Editing a nanobody against a Paenibacillus S24 family peptidase

Target, an S24 family peptidase from an unclassified Paenibacillus (possibly a single domain of it): MPCNSPFLKILYQIISSWRRNMGKFSYRATDNSMSGDRIYIGDVLIIEETQSYLPNEICAIANQSDISMLEFRRVEETETGHRLKASNIEIKEEIREHVIIVGRVVMAYRTP

Starting nanobody: QVQLQESGGGLVMTGGSLRLSCAVSGRHVVIKAMAWFRQAPGKEREFVSGMNLQEDTTYSADSVKDRFTISRDKTKNTVYLQMNSLKPEDTAVYYCAAGRMFDDGDYYDEDDYAYWGQGTQVTVSS

A model of the two together, with the target as the first chain:
Amino acid sequence: MPCNSPFLKILYQIISSWRRNMGKFSYRATDNSMSGDRIYIGDVLIIEETQSYLPNEICAIANQSDISMLEFRRVEETETGHRLKASNIEIKEEIREHVIIVGRVVMAYRTP
Amino acid sequence: QVQLQESGGGLVMTGGSLRLSCAVSGRHVVIKAMAWFRQAPGKEREFVSGMNLQEDTTYSADSVKDRFTISRDKTKNTVYLQMNSLKPEDTAVYYCAAGRMFDDGDYYDEDDYAYWGQGTQVTVSS
Repeated sequence: MPCNSPFLKILYQIISSWRRNMGKFSYRATDNSMSGDRIYIGDVLIIEETQSYLPNEICAIANQSDISMLEFRRVEETETGHRLKASNIEIKEEIREHVIIVGRVVMAYRTP
Repeated sequence: QVQLQESGGGLVMTGGSLRLSCAVSGRHVVIKAMAWFRQAPGKEREFVSGMNLQEDTTYSADSVKDRFTISRDKTKNTVYLQMNSLKPEDTAVYYCAAGRMFDDGDYYDEDDYAYWGQGTQVTVSS
């Protein structure tokens, strides 16, 4: 399709509005914490906003010190907090008492 | 909820400088981008300067790129707009805006920003 078409501009606006209304956002990965899932630095992650999760899902976790940063882990509830598991073998599993779940990863891709 | 609060506006003479601040508060939301927009009387709101908070890269409208600098303080979750060499045409209400996306968004497009401050008046006198 030719660029600069008024039709393409309208479609872009509709798609952008649809993404905003679906409760999804994108985030460029800043580390290799989920490299066991083939997610690497620079990959674009599509995150569905939710505070709920299942143990097998990759969750996006807020960084309270930096509003622009997320951590990515699989999360399990424990009696004293949350067990956080990276799929990168170099990153230790940890227990964290308080975690703010922002969403879950639903897609990953690499841009040219 | 994310809340944005602008400060630092005021009256300044032509050629002067002003520093605007935007303090961000809130939880369980990631902010990927922040920007300043402005609206002069009788005009549409226009993009001034913005910042990708993940990469610390900045973008500015051509009319201000040599005079205005956006920056941030991560420890205070605050974004700044340093405005130098101010001109009467810079007179406007300046708004801080914040958003969560931008691999397929447009930093210049106000529709890509979900959160907005109340605005702060900047007046540049001759």

The site on the target included helical residues such as Ser16 and Arg20, strand residues such as Phe25 to Arg28, Glu49, Val102 and Tyr109, and loop residues such as Asp66 to Met69 and Ile100. Nothing here was measured; every structure and outcome was predicted. Each variant was built on the incumbent, the best design up to that point, beginning with a nanobody that the model could not place confidently on the target. Nanobody numbering is sequential along the chain, and all edited residues belong to the nanobody.

1. The thing to know about Leu53→Pro/Asp111→Met is that it weakened the predicted interaction with the target. Proline stiffened the CDR2 backbone, and methionine removed a charge from CDR3. Neither design had a reliable pose, so contacts could not explain the difference.

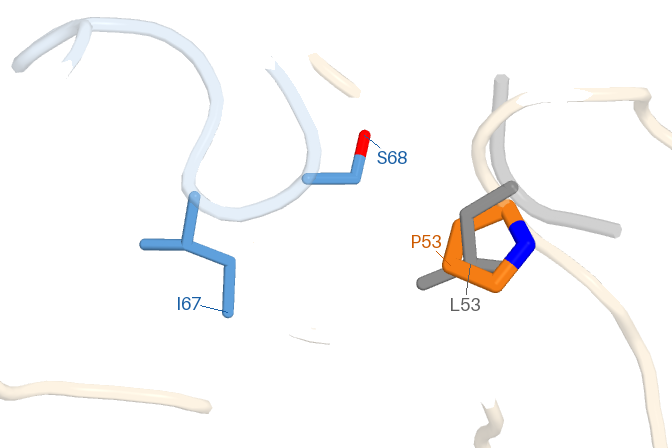
Leu53→Pro is shown with target Ile67 and Ser68, with the old side chain gray, the new one orange and target residues blue, as in all close-ups. Here and below, any dashes link polar atoms that lie close in one sampled model; only those that persist from model to model count as bonds in the text.

2. Our model suggested that His28→Gly enhanced recognition of the target. A confident pose appeared, with Gly28 of CDR1 just grazing target Ala62, Ile100 and Val102. Glycine lacks a side chain and allows unusual backbone angles, so it may have let the loop settle against this nonpolar patch. The variant became the incumbent.

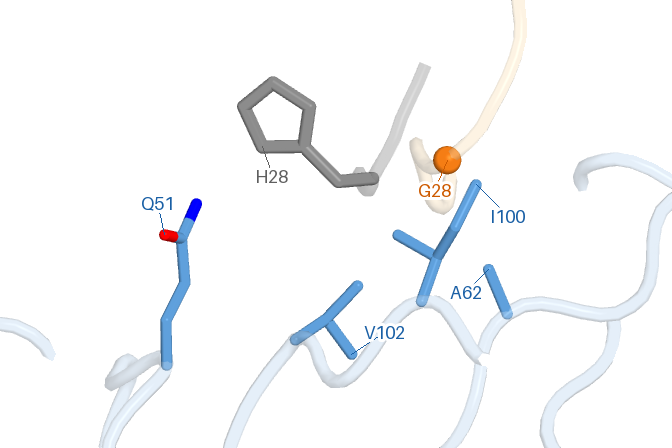
His28→Gly is shown with target Gln51, Ala62, Ile100 and Val102.

3. Next to the incumbent, the Gln54→Glu/Asp109→Thr variant was predicted to bind far worse. Gln54 in CDR2 had rested against target Tyr27 and hydrogen-bonded to the backbone of target Arg28, whereas Asp109 in CDR3 had no lasting contact. The variant could not be placed reliably. Glutamate keeps glutamine's shape but loses its hydrogen-bond donor, a possible cause that was not tested alone.

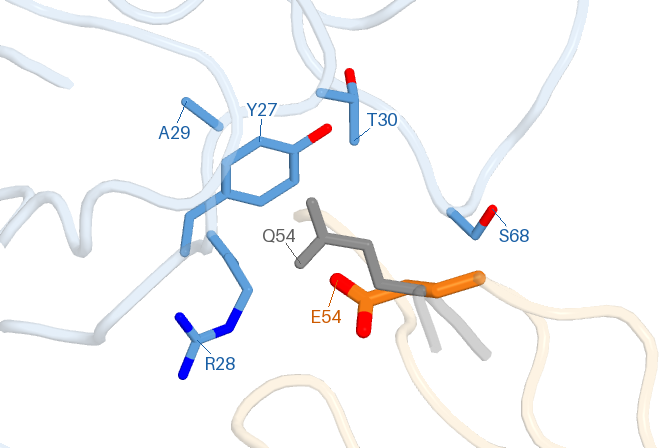
Gln54→Glu is shown with target Tyr27, Arg28, Thr30 and Ser68.

4. As I read the prediction, Gly28→Ser/Phe102→Tyr was a loss for binding. Serine added a small polar group where glycine had skimmed the nonpolar patch. Tyrosine added a hydroxyl to a CDR3 ring that had lain against target Lys24, Phe25 and Ser26. The pose became uncertain, and either edit could have been responsible.

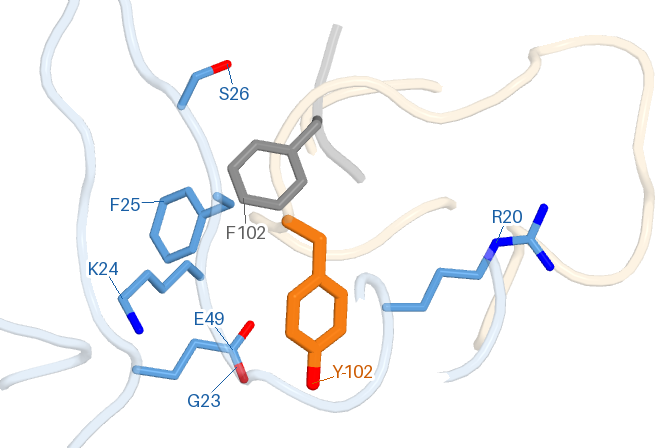
Phe102→Tyr is shown with target Lys24, Phe25 and Ser26, with the variant laid onto the earlier design's pose.

5. The main point about Gly28→Arg/Ile31→Leu is that it greatly weakened the modelled interaction. Ile31 in CDR1 had nestled against target Ile67, their backbones joined by a hydrogen bond. Leucine branches farther from the backbone and might have disturbed that pairing, while a long, charged arginine seemed ill suited to the patch beside position 28. No dependable pose remained.

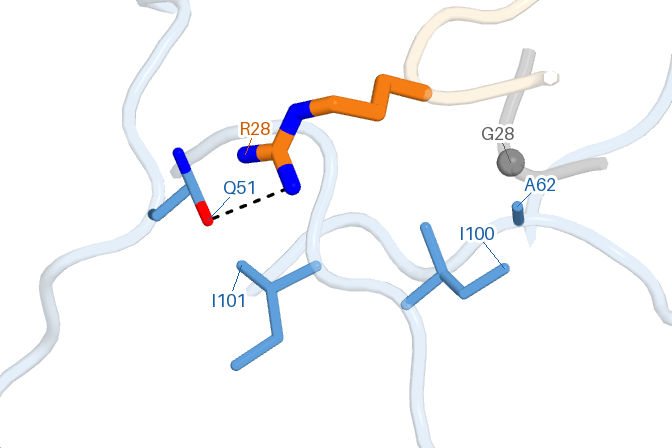
Gly28→Arg is shown with target Gln51, Ala62, Ile100 and Ile101.

6. The model indicated that Leu53→Ser/Asp112→Trp severely hindered recognition. Leu53 had only brushed target Ser68, but Asp112 in CDR3 had formed a salt bridge with target Arg20. Tryptophan cannot supply that opposing charge, which may partly explain why the variant lacked a confident pose.

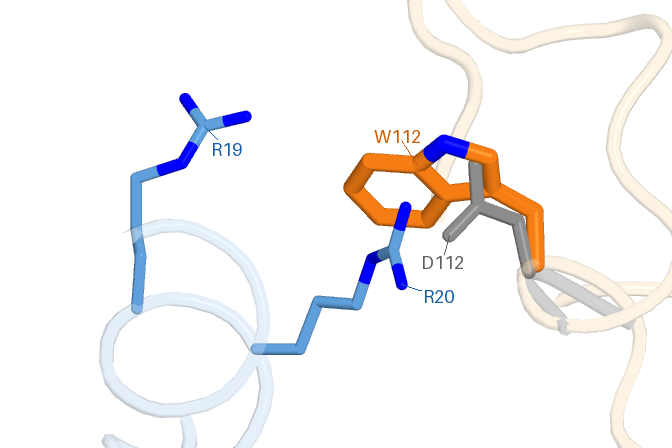
Asp112→Trp is shown with target Arg19 and Arg20, with the variant laid onto the earlier design's pose.

7. Compared with the incumbent, Leu53→Asn/Asp104→Ala was expected to bind much more weakly. Alanine removed the acid with which CDR3 had bridged to target Arg19, and asparagine made the side chain beside target Ser68 polar. The model no longer settled on a pose, and the two effects could not be separated.

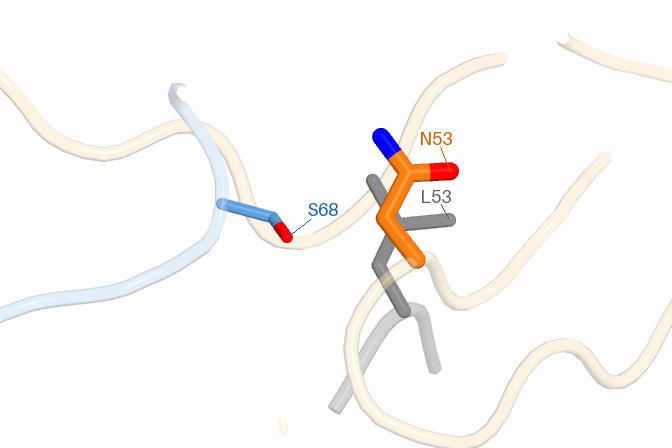
Leu53→Asn is shown with target Ser68.

8. To my eye, Gly28→Ser/Arg100→Leu was a large loss for predicted binding. Arg100 in CDR3 had made a salt bridge with target Glu49, which leucine cannot do, and the pose became unreliable. The fall exceeded that of variant 4, which shared the serine, hinting that the arginine mattered.

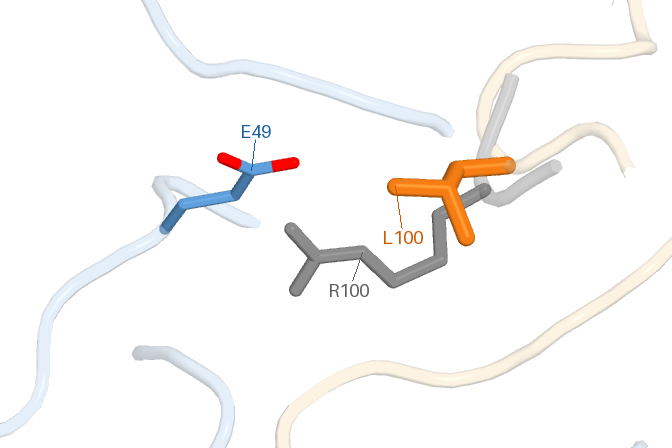
Arg100→Leu is shown with target Glu49.

9. What to know about Ile31→Pro/Phe102→Ile is that it sharply weakened the computed interaction. Proline has no backbone amide hydrogen and restricts loop shape, so it may have broken the pairing with target Ile67. Isoleucine replaced the flat ring beside target Lys24 to Ser26 with a branched group. No convincing placement emerged.

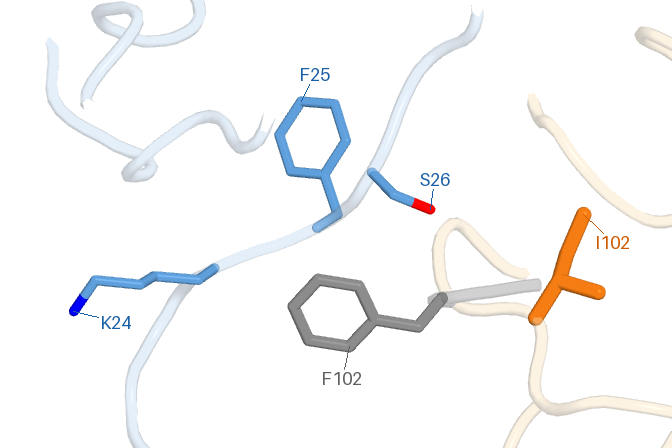
Phe102→Ile is shown with target Lys24, Phe25 and Ser26, with the variant laid onto the earlier design's pose.

10. Our model suggested that Ile31→Leu/Phe102→Pro strongly hindered recognition. The edits again altered the residues lying against target Ile67 and target Lys24 to Ser26, and the pose was again uncertain. Every replacement of Ile31 had accompanied a large drop, consistent with a need for its shape, although none came alone.

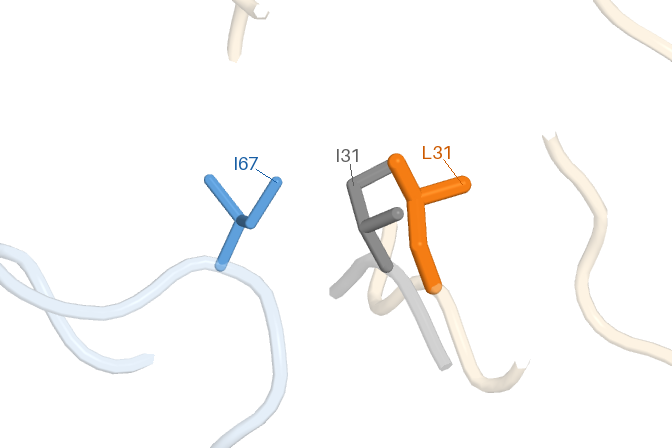
Ile31→Leu is shown with target Ile67.

11. Next to the incumbent, the Gln54→Tyr/Phe102→Asn variant bound worse in the model. Tyrosine put a bulky ring in place of the amide-bearing residue that had met target Tyr27 and Arg28, and asparagine put a small polar group beside target Phe25. Without a trustworthy pose, contacts could not show which edit was costly.

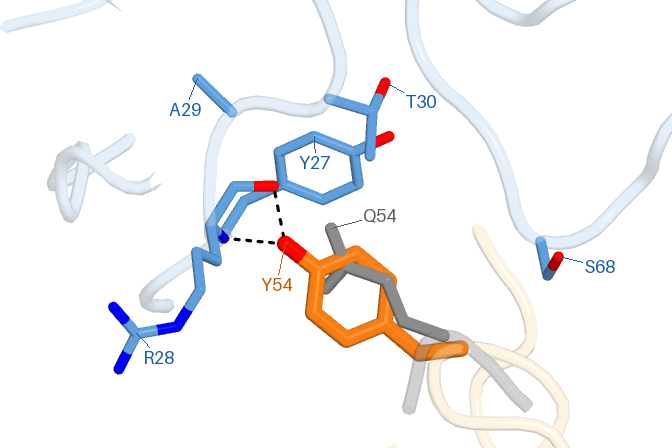
Gln54→Tyr is shown with target Tyr27, Arg28, Thr30 and Ser68.

12. The way I see it, Lys32→Met/Asp104→Glu was a predicted gain for binding. Lys32 in CDR1 had hydrogen-bonded to target Ser26, including its backbone; methionine instead lay against target Tyr27 and Ser68. Glu104 gave up the bridge to target Arg19 and found no stable partner, while the nanobody's Arg100 gained packing on target Phe25. An uncharged, flexible chain may have suited this aromatic surface better than lysine did. The Arg19 bridge was evidently dispensable here, and both edits were carried forward.

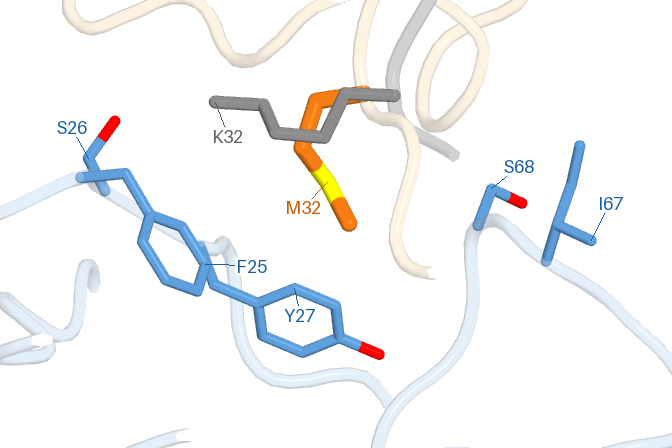
Lys32→Met is shown with target Phe25, Ser26, Tyr27 and Ser68.

13. The thing to know about Met101→Phe/Phe102→Asn is that it strengthened the predicted interaction. Met101 in CDR3 had grazed target Ser26, and its replacement made no persistent contact. Phe102 had by then packed on target Ile46 and made a backbone hydrogen bond to target Ser26; asparagine only skimmed target Ser26 to Arg28.

The pose shifted, giving the nanobody's Asp103 a salt bridge with target Arg28 and its Glu104 a hydrogen bond to target Tyr109, while Met32 lost its packing on target Ser68 and Gln54 its packing on target Arg28. The benefit therefore seemed to come through neighbouring residues. Asn102 had also appeared in variant 11, so its value probably depended on context. This variant became the incumbent.

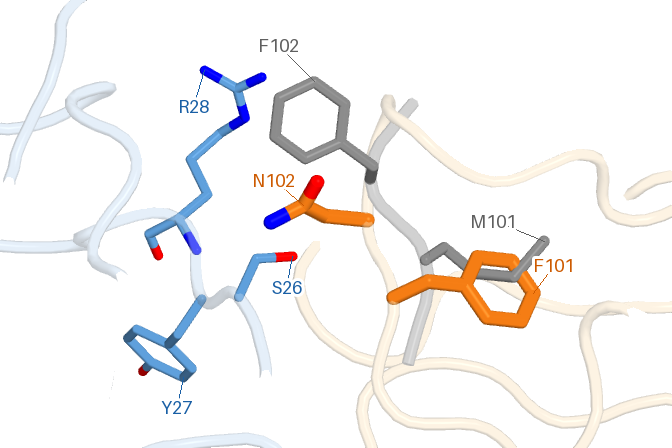
Met101→Phe/Phe102→Asn is shown with target Ser26, Tyr27 and Arg28, with the old nanobody laid onto the new pose.

14. The model suggested that Leu53→Glu badly hindered recognition. Leu53 had come to make a backbone hydrogen bond with target Ser68, whereas glutamate merely leaned on that residue. The pose moved, and the links from Asp103 to target Arg28 and from Glu104 to target Tyr109 disappeared. Leucine may have held CDR2 in a way that glutamate could not, which would also fit the results with proline, serine and asparagine.

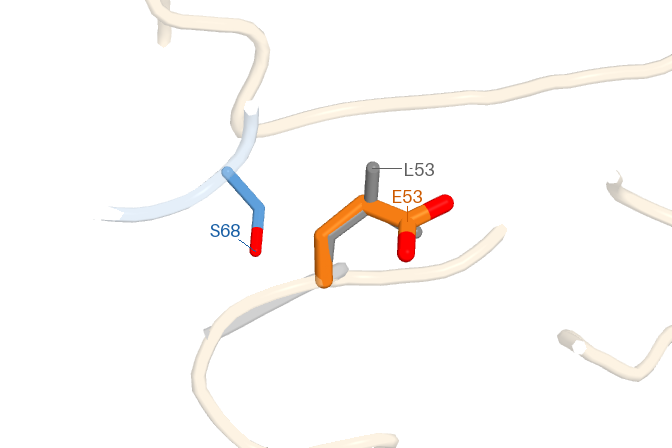
Leu53→Glu is shown with target Ser68, with the old nanobody laid onto the new pose.

15. Beside the incumbent, the Arg27→Asp/Gly28→Asn variant was predicted to bind far worse. Position 27 in CDR1 reversed its charge but had no steady partner before or after. Asn28 pressed on target Ile100, where glycine had lightly touched the wider nonpolar patch, and Glu104 lost its hydrogen bond to target Tyr109. As with histidine, serine and arginine, a side chain at position 28 may have hampered the loop's fit.

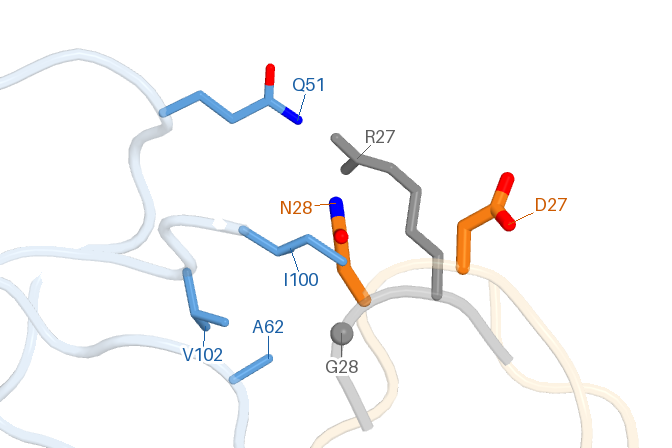
Arg27→Asp/Gly28→Asn is shown with target Gln51, Ala62, Ile100 and Val102.

16. On my reading, Asp112→Glu/Ala114→Val was a gain for modelled binding. In the incumbent, Asp112 no longer held target Arg20, and Ala114, also in CDR3, had no regular contact. Glutamate restored the salt bridge and hydrogen-bonded to target Ser16, while valine packed against the same arginine. Extra reach and nonpolar bulk plausibly helped CDR3 engage this helix, though neither was tested alone. Both edits were kept.

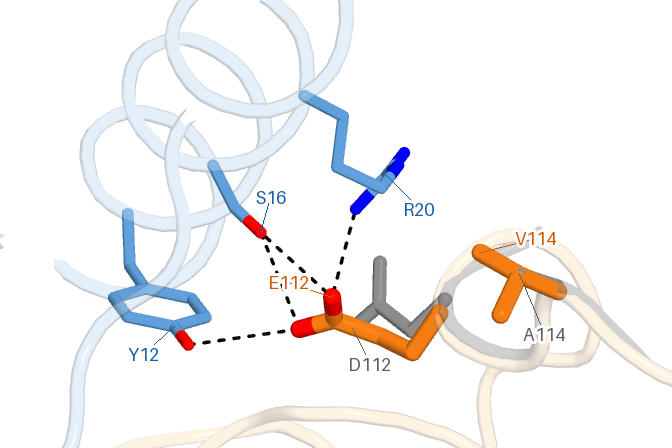
Asp112→Glu/Ala114→Val is shown with target Tyr12, Ser16 and Arg20, with the old nanobody laid onto the new pose.

17. The point to note about Asn52→Glu/Tyr108→Glu is that it weakened the computed interaction. Neither position, in CDR2 and CDR3 respectively, touched the target steadily before or after. Elsewhere, the nanobody's Val30 gained packing on target Phe25, and its Asp103 lost packing on target Arg28. These contacts explained little; the added charges may have altered the loops indirectly.

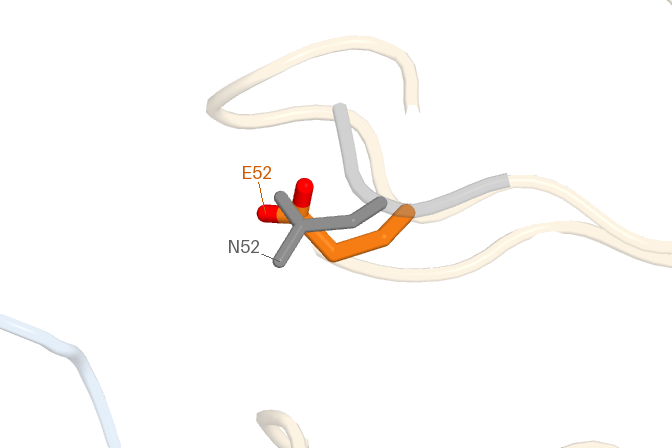
Asn52→Glu is shown with no target residue close enough to be drawn.

18. Our model suggested that Val29→Trp/Asp106→Gly greatly hindered recognition. Val29 in CDR1 had packed against target Ile67, but the much larger tryptophan only brushed that residue and target Ala62. In CDR3, a light contact with target Lys9 gave way to a backbone hydrogen bond with target Tyr12. The pose shifted, bringing Val30 against target Phe25 and Ser68, and Leu53 against target Ser68. However, Asp103 lost its hold on target Arg28 and Glu104 its bond to target Tyr109, which probably outweighed the additions.

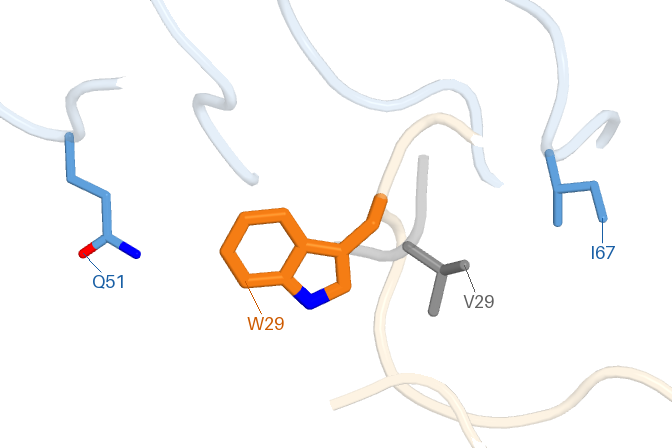
Val29→Trp is shown with target Gln51 and Ile67.

The best design overall was variant 16, carrying His28→Gly/Lys32→Met/Met101→Phe/Phe102→Asn/Asp104→Glu/Asp112→Glu/Ala114→Val. It was predicted to bind far better than the start, with moderate confidence in its interface.

Final nanobody: QVQLQESGGGLVMTGGSLRLSCAVSGRGVVIMAMAWFRQAPGKEREFVSGMNLQEDTTYSADSVKDRFTISRDKTKNTVYLQMNSLKPEDTAVYYCAAGRFNDEGDYYDEDEYVYWGQGTQVTVSS

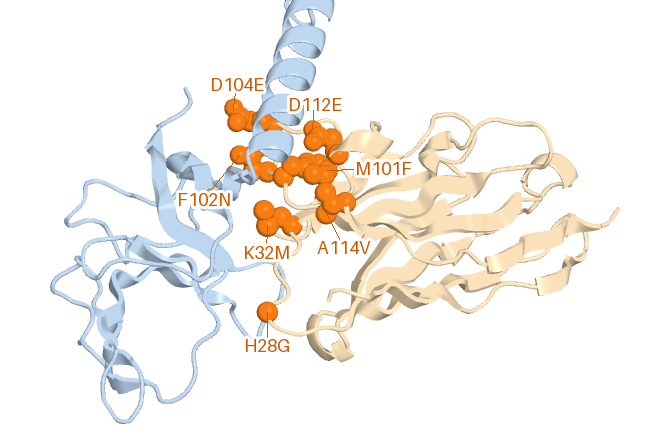
The whole final complex is shown with the target pale blue, the nanobody pale orange and side chains that differ from the start as orange spheres.

The predictions favored a compact, largely nonpolar CDR1. Nanobody Val29 and framework Val24 and Asn77 gathered around target Ile67, with Ile31 pairing to its backbone. Val30 covered target Leu70 and Val102, Met32 lay on target Phe25 and Tyr27, and Arg27 rested on target Ile100. Glycine was the preferred residue at nanobody position 28. In CDR2, the model favored Leu53, whose backbone bonded to target Ser68, and the neutral amide of Gln54, which met target Tyr27, Met69 and the Arg28 backbone.

Elsewhere, the predictions favored matched charges and hydrogen bonds. Nanobody Arg100 paired with target Glu49, framework Arg72 with target Asp66, Asp103 with target Arg28, and Glu104 with target Tyr109. At the target helix, the longer acid Glu112 reached Ser16 and Arg20, with the Asp111 backbone and nonpolar Val114 also engaging that arginine. Phe101 and Asn102 were favored as a pair, apparently for positioning their neighbours.

The predictions argued against a side chain at position 28, great bulk at 29, replacing Ile31, Leu53 or Gln54, removing the charge at 100 or 112, and adding acids at 52 and 108. Most of these warnings came from paired edits, so they remained tentative. New contacts did not rescue any variant that gave up the CDR3 links to target Arg28 or Tyr109.